Side-chain swaps in a nanobody directed at a DUF3088 family protein

The target is a DUF3088 family protein from Bacteroidota, and the sequence used may represent one domain of it. The site is a mixed surface of helices, strands and loops, with charged side chains among nonpolar ones.

Target sequence: MALKATIHKDRLFLLNPNFKDERLGAESQFYFCPFNAMLEGVLHYYPELKDKLDITYVDFPRPRKPIIHFLGEENQGTPVLVLPSGQEHSTQLPVQQYRENRFIHGSEGIAAYLAEKYGIALIHP

Starting nanobody (VHH) sequence: QVQLQESGGGLVQAGGSLRLSCAASGSLSRYPEAGWYRQAPGKQREFVAISVRTILNAAGSVKGRFTISRDNAKNTVYLQMNSLEPEDTAVYYCNVDNGYREYWGQGTQVTVSA

In silico complex, binder last:
């Protein structure tokens, strides 16, 4: 029986690169997601973030059970960051909520949150 | 947030055709991905057809019979279903995806009688 997910560090879910999308055809074509790649670049620029975040990689196909555990079946998109319990944040950040879990979808919003909390540079407009 | 509403379902004889529509409450141009899925009673939801930018494709079981299209000016996604078979009976759902979040309609029933 899983207890409700209490997290103590920001949890960042990223998508593994080099995935296939069978919906696009039978051919063996590999893809990567540009929005996930942007955050990989942020982690490359500011490697100190790797000690401050809990980073979990998921594969492309649904269901993405590690994400569903926190955010439910309708919020499986990546990149997504789940905030720790009680985390304060500015009202300009695009924080959403599923039950007791607050989260940010999307590379731009996540980058803004990381800049606010951890002091890295802002994403250039 | 976009709201999606499917229409065009109903009862049709085998060999017949239906065109499903999925009307979006906002601009579809913000959603590079749109698709159709279906769920028969007691079964898992399965992929039917997808539109990603300029790429269109359909599941093997319906390829050549079903065609997805979209009209961004009308904010509508379509599924043209030809040569319908009883096995196509299901609730049909449309969805759109902007790379971060997917949105689903409530579904429309398609019933194909022998």
């Amino acid at each position: 029986m899983a207890l409700k997910a209490t997290i103590h560090k920001d949890r960042l879910f990223l998508l593994n690169p080099n995935f296939k999308d069978e919906r696009l055809g039978a051919e063996s074509q590999f893809y990567f997601c540009p929005f996930n790649a942007m955050l990989e670049g942020v982690l490359h620029y500011y490697p100190e973030l790797k000690d401050k975040l809990d980073i979990t990689y998921v594969d492309f196909p649904r269901p993405r059970k590690p994400i569903i555990h926190f955010l439910g079946e309708e919020n499986q998109g990546t990149p997504v960051l789940v905030l720790p319990s009680g985390q304060e944040h500015s009202t300009q950040l695009p924080v959403q909520q599923y039950r007791e879990n607050r989260f940010i979808h999307g590379s731009e919003g996540i980058a803004a949150y990381l800049a606010e909390k951890y002091g890295i540079a802002l994403i250039h407009p | 947030q976009v709201q999606l509403q499917e229409s065009g379902g109903g009862l049709v004889q085998a060999g017949g055709s239906l065109r499903l529509s999925c009307a979006a409450s906002g601009s579809l141009s913000r959603y590079p991905e749109a698709g159709w899925y279906r769920q028969a009673p007691g079964k898992q939801r399965e992929f039917v057809a997808i539109s990603v930018r300029t790429i269109l494709n359909a599941a093997g079981s319906v390829k050549g019979r079903f065609t997805i299209s979209r009209d961004n000016a009308k904010n509508t996604v379509y599924l043209q279903m030809n040569s319908l078979e009883p096995e196509d009976t299901a609730v049909y759902y449309c969805n759109v995806d902007n790379g971060y979040r997917e949105y689903w309609g409530q579904g429309t029933q398609v019933t194909v009688s022998a």

Residues are numbered sequentially along each chain, without an antibody scheme. All structures and effects on binding described here are computed, not measured.

In the starting complex, target R23 forms a salt bridge with binder E33, hydrogen bonds to binder Y37 and rests against binder F47 and I50. Its backbone hydrogen bonds to binder N57, while the adjacent target L24 meets binder I50, V52 and N57. In the binder's CDR3 loop, D97 and E102 pair with target R62, and Y100 lies against target F35, H105 and G106. Each candidate is built on and compared with the baseline, the best design so far.

1. The CDR3 swaps Y100H and E102D are together predicted to be neutral. The smaller histidine ring keeps contact with target F35 and G106 but leaves H105. Aspartate, one methylene shorter than glutamate, loses the salt bridge to target R62. That bridge seems dispensable in this setting, unless the histidine compensates. The starting design remains the baseline.

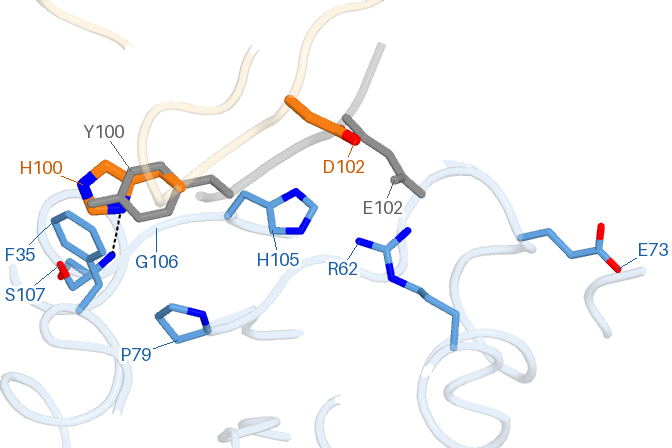
Y100H and E102D near target F35, R62 and H105, with old side chains gray, new ones orange and target residues blue. Here and below, any dashes link polar atoms that lie close in one sampled model; the text counts only contacts that most of the models share.

2. Combining G99D and R101P in CDR3 is expected to leave affinity unchanged. Whereas glycine only grazes target T78, aspartate lies against target F35, G106 and S107 and hydrogen bonds to the serine's side chain and backbone. Proline gives up arginine's marginal contacts with target E74, N75, Q96 and H105. Gains and costs may cancel, and neither swap is kept.

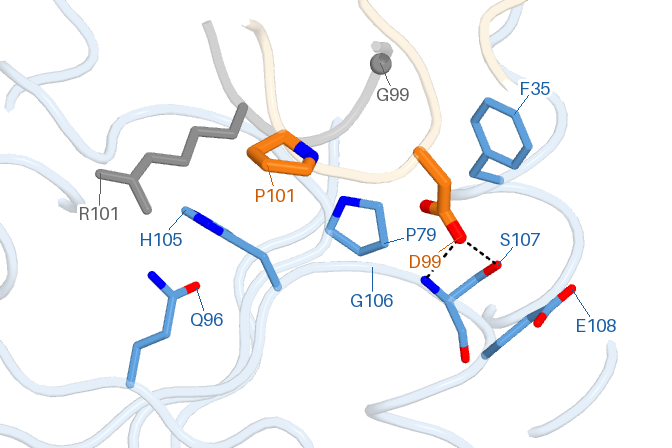
G99D and R101P with target F35, Q96, H105 and S107.

3. I50L in CDR2 with R101V in CDR3 is predicted to be strongly deleterious. The baseline isoleucine sits against target R23 and L24, but this candidate cannot be placed reliably on the target. Leucine's different branching may fit poorly there, although its effect cannot be separated from valine's. Both swaps are dropped.

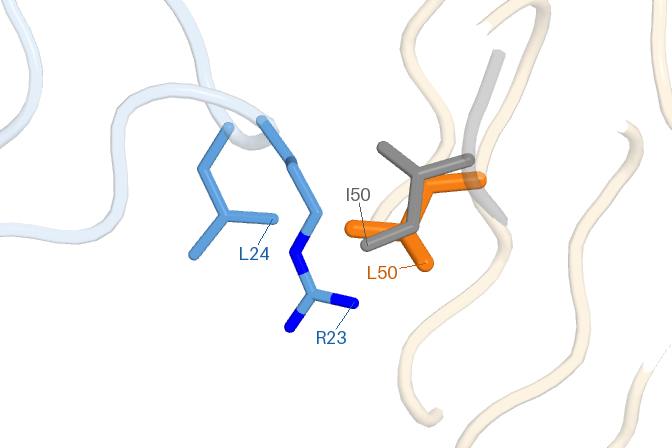
I50L beside target R23 and L24.

4. On its own, I50Q is expected to reduce affinity sharply, and it is discarded. No dependable binding geometry emerges, so the new contacts are unknown. A flexible polar amide is plausibly a poor substitute for a compact hydrocarbon against target L24 and the aliphatic stem of target R23.

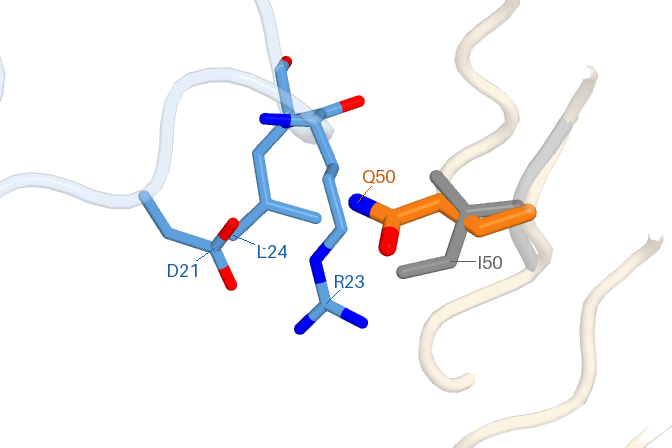
I50Q laid onto the baseline pose, with target D21, R23 and L24.

5. The CDR1 swap E33M is predicted to be neutral. Glutamate's salt bridge with target R23 gives way to a glancing methionine contact. The charge pair may contribute little net energy, since charged groups must shed water to meet. The baseline keeps E33.

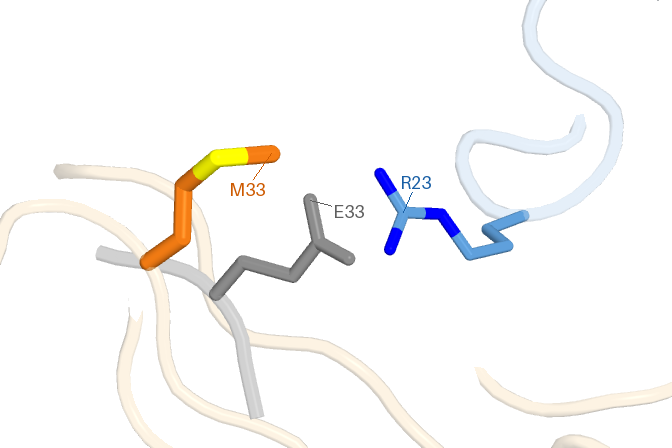
E33M next to target R23.

6. Pairing N57I in CDR2 with R101P in CDR3 is expected to reduce affinity greatly. Asparagine hydrogen bonds to the backbone of target R23, which an isoleucine side chain cannot do, and the candidate's placement is uncertain. Because R101P is tolerated in candidate 2, N57I is the likelier cause, though it is not isolated. Neither is retained.

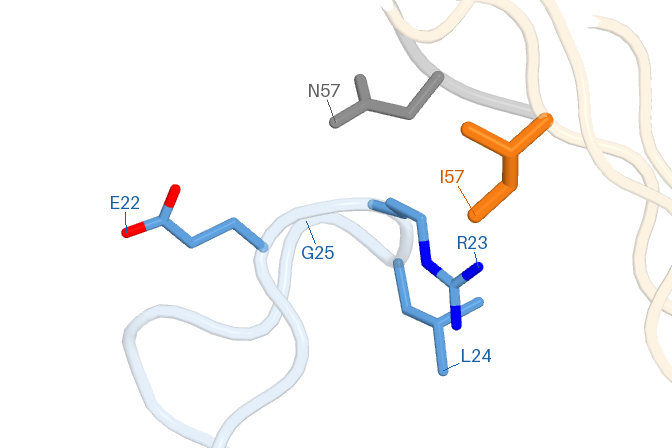
N57I alongside target E22, R23, L24 and G25.

7. For D97Y in CDR3, the predicted effect is neutral. The salt bridge with target R62 is replaced by faint contacts with target R62, R64, G77 and T78. Elsewhere, binder R101 gains a hydrogen bond to target Q96, while binder E33 comes near the like-charged target D21. These changes may offset one another, and the baseline stands.

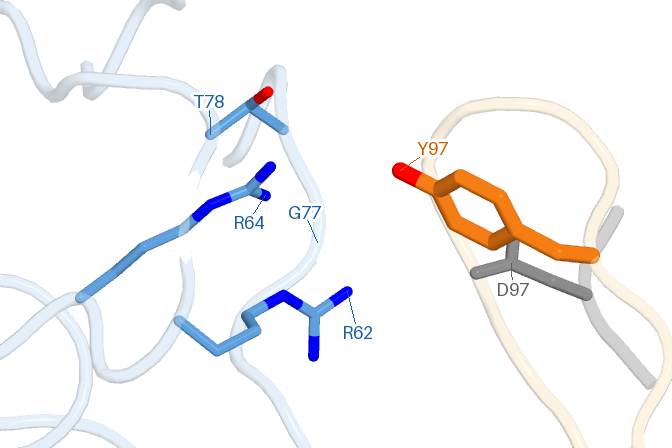
D97Y among target R62, R64, G77 and T78.

8. E33K in CDR1 and I50T in CDR2 are jointly predicted to be highly deleterious, and are set aside. The modelled complex is too uncertain to read. Lysine would put a positive charge where glutamate pairs with target R23, and threonine would offer target L24 less nonpolar surface. Either could be responsible.

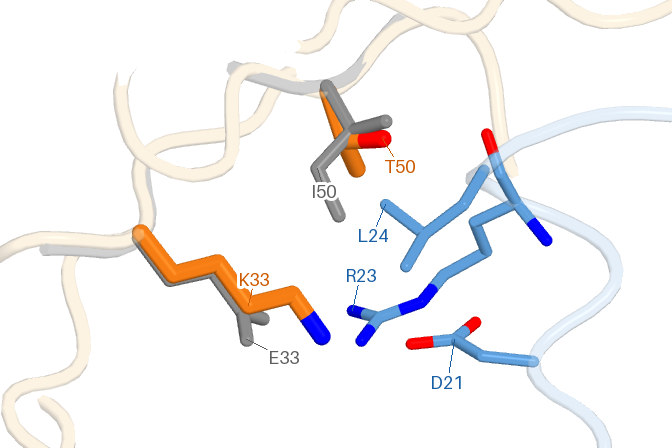
E33K and I50T superimposed on the baseline pose, with target D21, R23 and L24.

9. A candidate carrying I50F and N57H, both in CDR2, is expected to have much lower affinity. The original residues both meet target R23 and L24, whereas the variant has no well-defined position. Two rings may crowd this patch or disrupt the hydrogen bond to the target backbone. The baseline is unchanged.

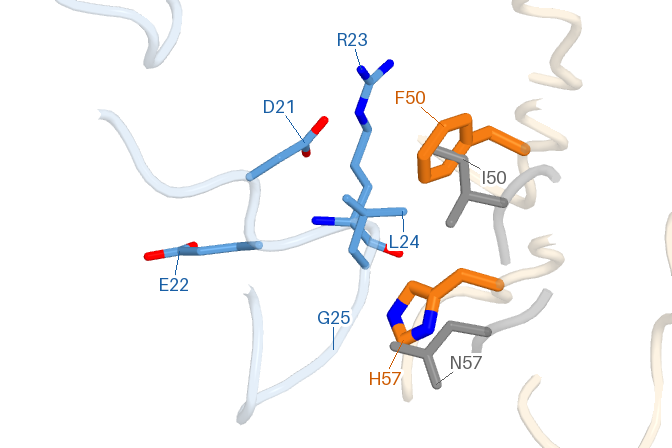
I50F and N57H by the target segment from D21 to G25.

10. I55F in CDR2 with G99A in CDR3 is predicted to be deleterious and is not kept. In the baseline, I55 just brushes target L24 and G99 just brushes target T78. The candidate yields no trustworthy arrangement, and such slight original contacts do not explain the loss.

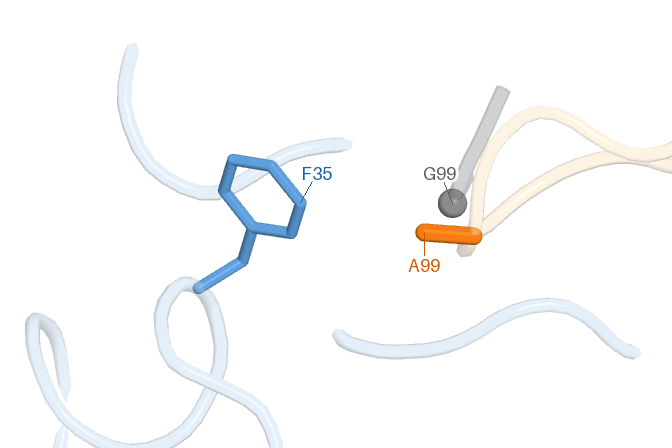
G99A near target F35.

11. R101L in CDR3 is expected to leave affinity about the same. Leucine settles against target H105, replacing arginine's loose association with target E74, N75, Q96 and H105. A positive charge appears unnecessary here, but the nonpolar contact brings no evident advantage and the swap is not adopted.

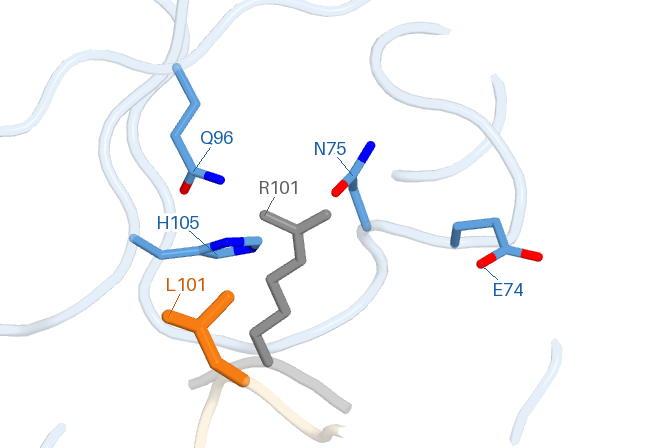
R101L with target E74, N75, Q96 and H105.

12. Y100Q in CDR3 is expected to enhance affinity greatly. Glutamine retains contact with target F35 and G106, trades target H105 for P79, and hydrogen bonds to the side chain and backbone of target S107. Its own backbone bonds to that of target T78. Binder R45 also gains a salt bridge with target E74, binder R101 a hydrogen bond to target Q96, and binder E102 one to the backbone of target Q76. A slimmer, polar side chain probably lets the loop seat more closely. This candidate becomes the baseline.

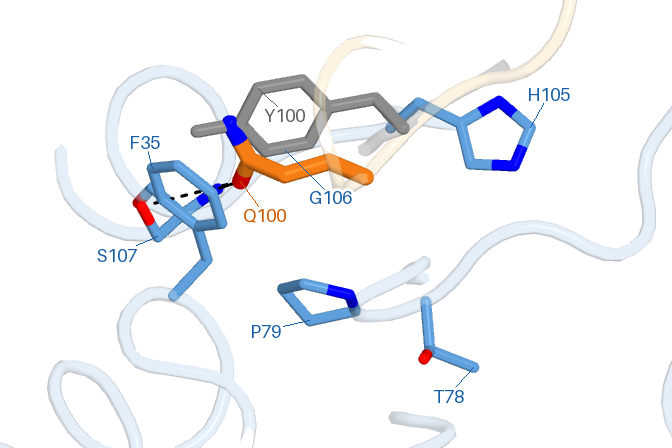
Y100Q among target F35, T78, P79, G106 and S107.

13. The CDR2 swap N57Y is predicted to be strongly deleterious. Tyrosine lies across target R23, L24 and G25 but lacks asparagine's hydrogen bond to the R23 backbone, and binder E33 comes close to the negative target D21. Added surface apparently cannot replace a well-placed amide, consistent with candidates 6 and 9. N57 stays.

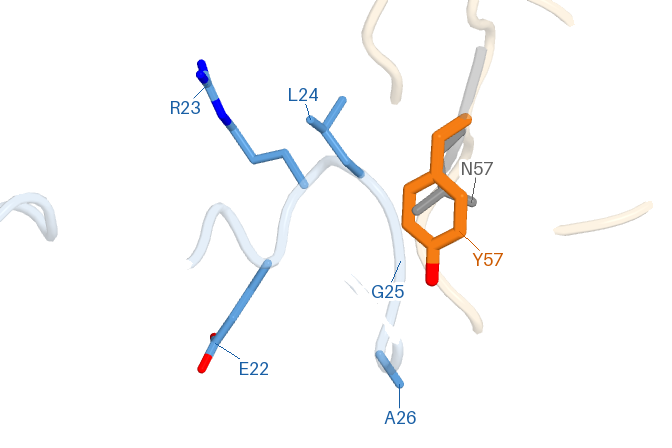
N57Y beside target R23, L24 and G25.

14. With E102H in CDR3, a large reduction in affinity is expected. Glutamate's salt bridge to target R62 and bond to the backbone of target Q76 give way to a hydrogen bond with R62. Binder R45 loses target E74, and binder Q100 loses its contact with target F35 and backbone bond with target T78. Glutamate may anchor the arrangement that accompanies Y100Q, which would explain why losing its bridge is tolerated in candidate 1. The swap is rejected.

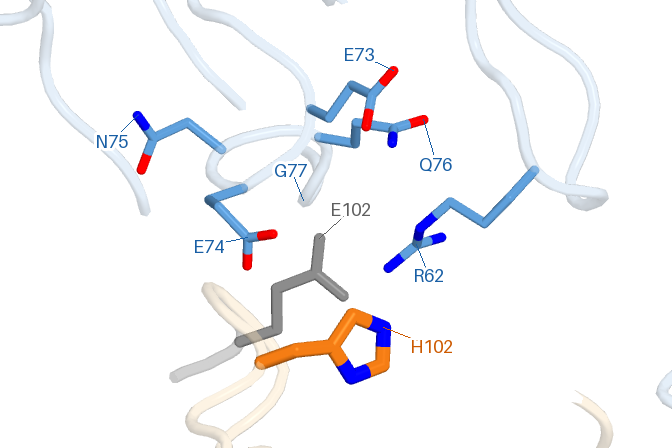
E102H with target R62, E74, Q76 and G77.

15. The adjacent CDR3 swaps R101K and E102Y are predicted to be highly deleterious. Lysine lacks arginine's hydrogen bond to target Q96 and scarcely reaches target H105. Tyrosine contacts target G77 and H105 and bonds to the G77 backbone, but forfeits the salt bridge to target R62. Binder Q100 also loses its bond to target T78 and contact with target P79. Removing the carboxylate may be the main cost, as in candidate 14. Neither swap carries forward.

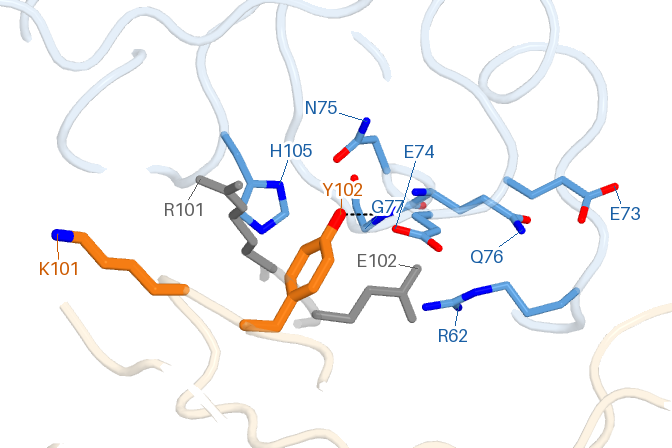
R101K and E102Y near target R62, Q76, G77 and H105.

16. N98G and R101G in CDR3 are together expected to enhance affinity. Position 98 only skims target F35 before and after, while G101 gives up the hydrogen bond to target Q96 and most contact with target H105. The binder shifts, so that its R30 forms a salt bridge with target E108, its P32 meets target F35, and its G99 bonds backbone to backbone with target S107. Binder Q100 loses its packing with target F35 and P79 and its bond to target T78. Greater loop flexibility may permit this seating, though neither glycine can be credited alone. Both enter the baseline.

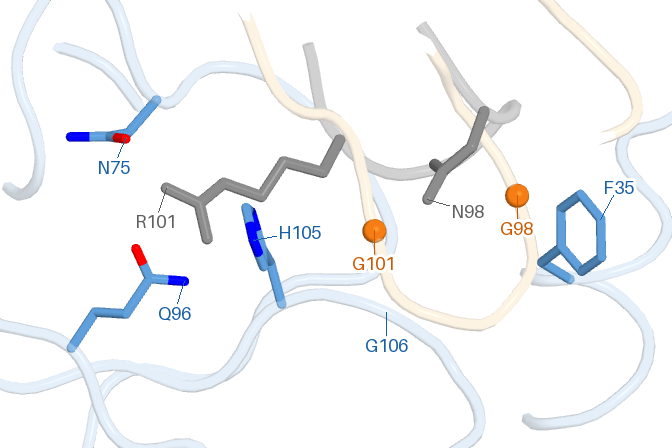
N98G and R101G with target F35, Q96, H105 and G106.

17. G98L with G99R, also in CDR3, is predicted to be strongly deleterious. Leucine finds no lasting contact. Arginine leans on target F35, but glycine's backbone hydrogen bonds to target S107 and E108 disappear, as do the contacts of binder R30 with target E108 and binder P32 with target F35. Bulky side chains probably obstruct the loop's close approach in this pose. Both glycines stay.

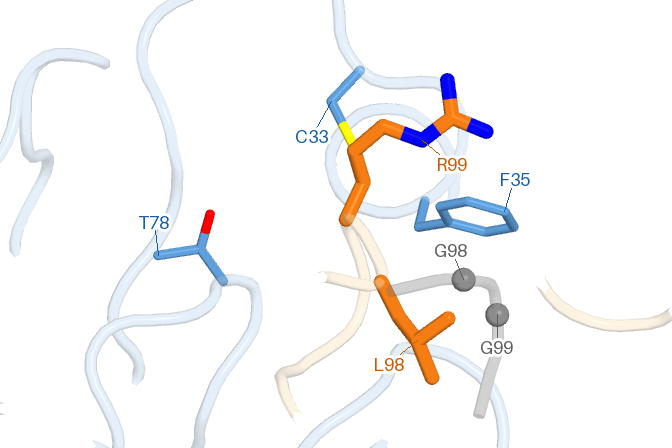
G98L and G99R near target C33, F35 and T78, with the baseline binder laid onto the candidate's pose.

18. V52L in CDR2 with Y103Q in CDR3 is predicted to be beneficial. Leucine rests against target L24 as valine does, and glutamine, like tyrosine, hardly reaches target Q96. The longer aliphatic side chain might fit more snugly, but the contacts do not explain the gain or assign it to either swap. Both join the baseline.

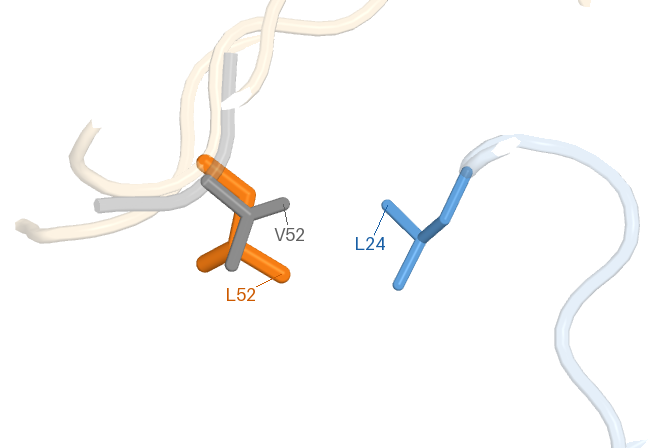
V52L next to target L24.

19. I50P in CDR2 is expected to reduce affinity severely. Proline does not sustain isoleucine's contacts with target R23 and L24. Binder L52 also leaves target L24, and binder N57 loses its bond to the backbone of target R23. Proline's short ring and constrained backbone may distort the whole patch, so I50 is retained.

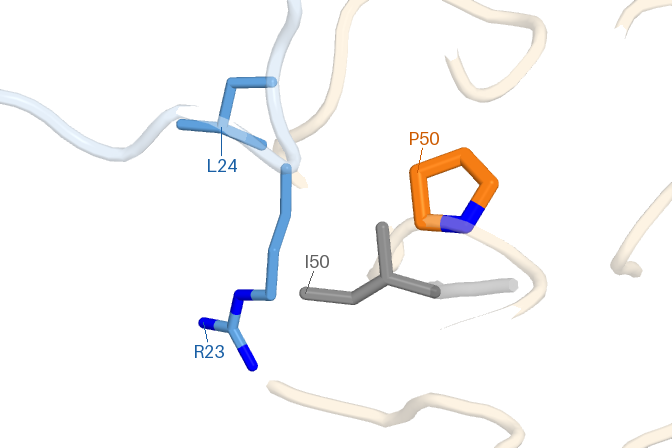
I50P beside target R23 and L24.

The best design overall is candidate 18, which carries V52L, N98G, Y100Q, R101G and Y103Q. Its predicted affinity is far better than that of the starting nanobody, and its interface is modelled with confidence.

Final sequence: QVQLQESGGGLVQAGGSLRLSCAASGSLSRYPEAGWYRQAPGKQREFVAISLRTILNAAGSVKGRFTISRDNAKNTVYLQMNSLEPEDTAVYYCNVDGGQGEQWGQGTQVTVSA

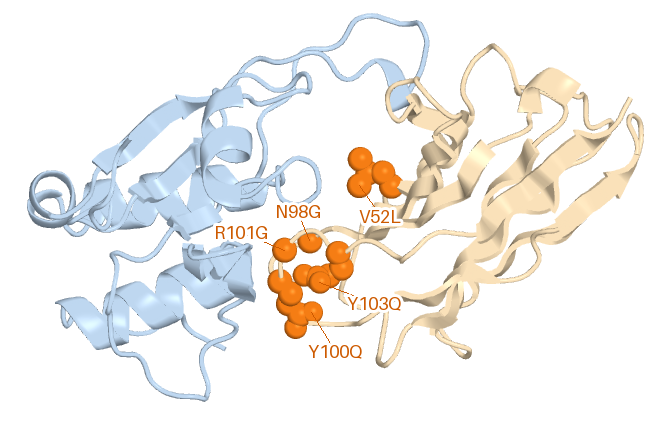
The final complex, with the target pale blue, the binder pale orange and side chains that differ from the start as orange spheres.

Around target R23 and L24, the predictions favor closely fitted aliphatic side chains at binder positions 50 and 52, here isoleucine and leucine, and asparagine at 57 to bond with the target backbone. Binder E33, Y37 and F47 complete the surroundings of R23, although the E33 charge appears dispensable in the starting design. Every candidate that alters I50 or N57 is predicted to lose much affinity, so both are best preserved.

Near target F35, S107 and E108, the predictions favor a slim, flexible CDR3. Glycines at binder positions 98, 99 and 101 accompany a pose in which G99 bonds to the target backbone and binder P32 covers F35. Glutamine is preferred to tyrosine at binder position 100 in the earlier pose, although it is not a main contact in the final one.

The final model also pairs binder E102 with target R62, binder R45 with target E74 and binder R30 with target E108, while binder Q1 rests on target P94. The predictions favor keeping these complementary charges, especially glutamate at 102, and avoiding a ring at that position or bulky side chains at 98 and 99 together.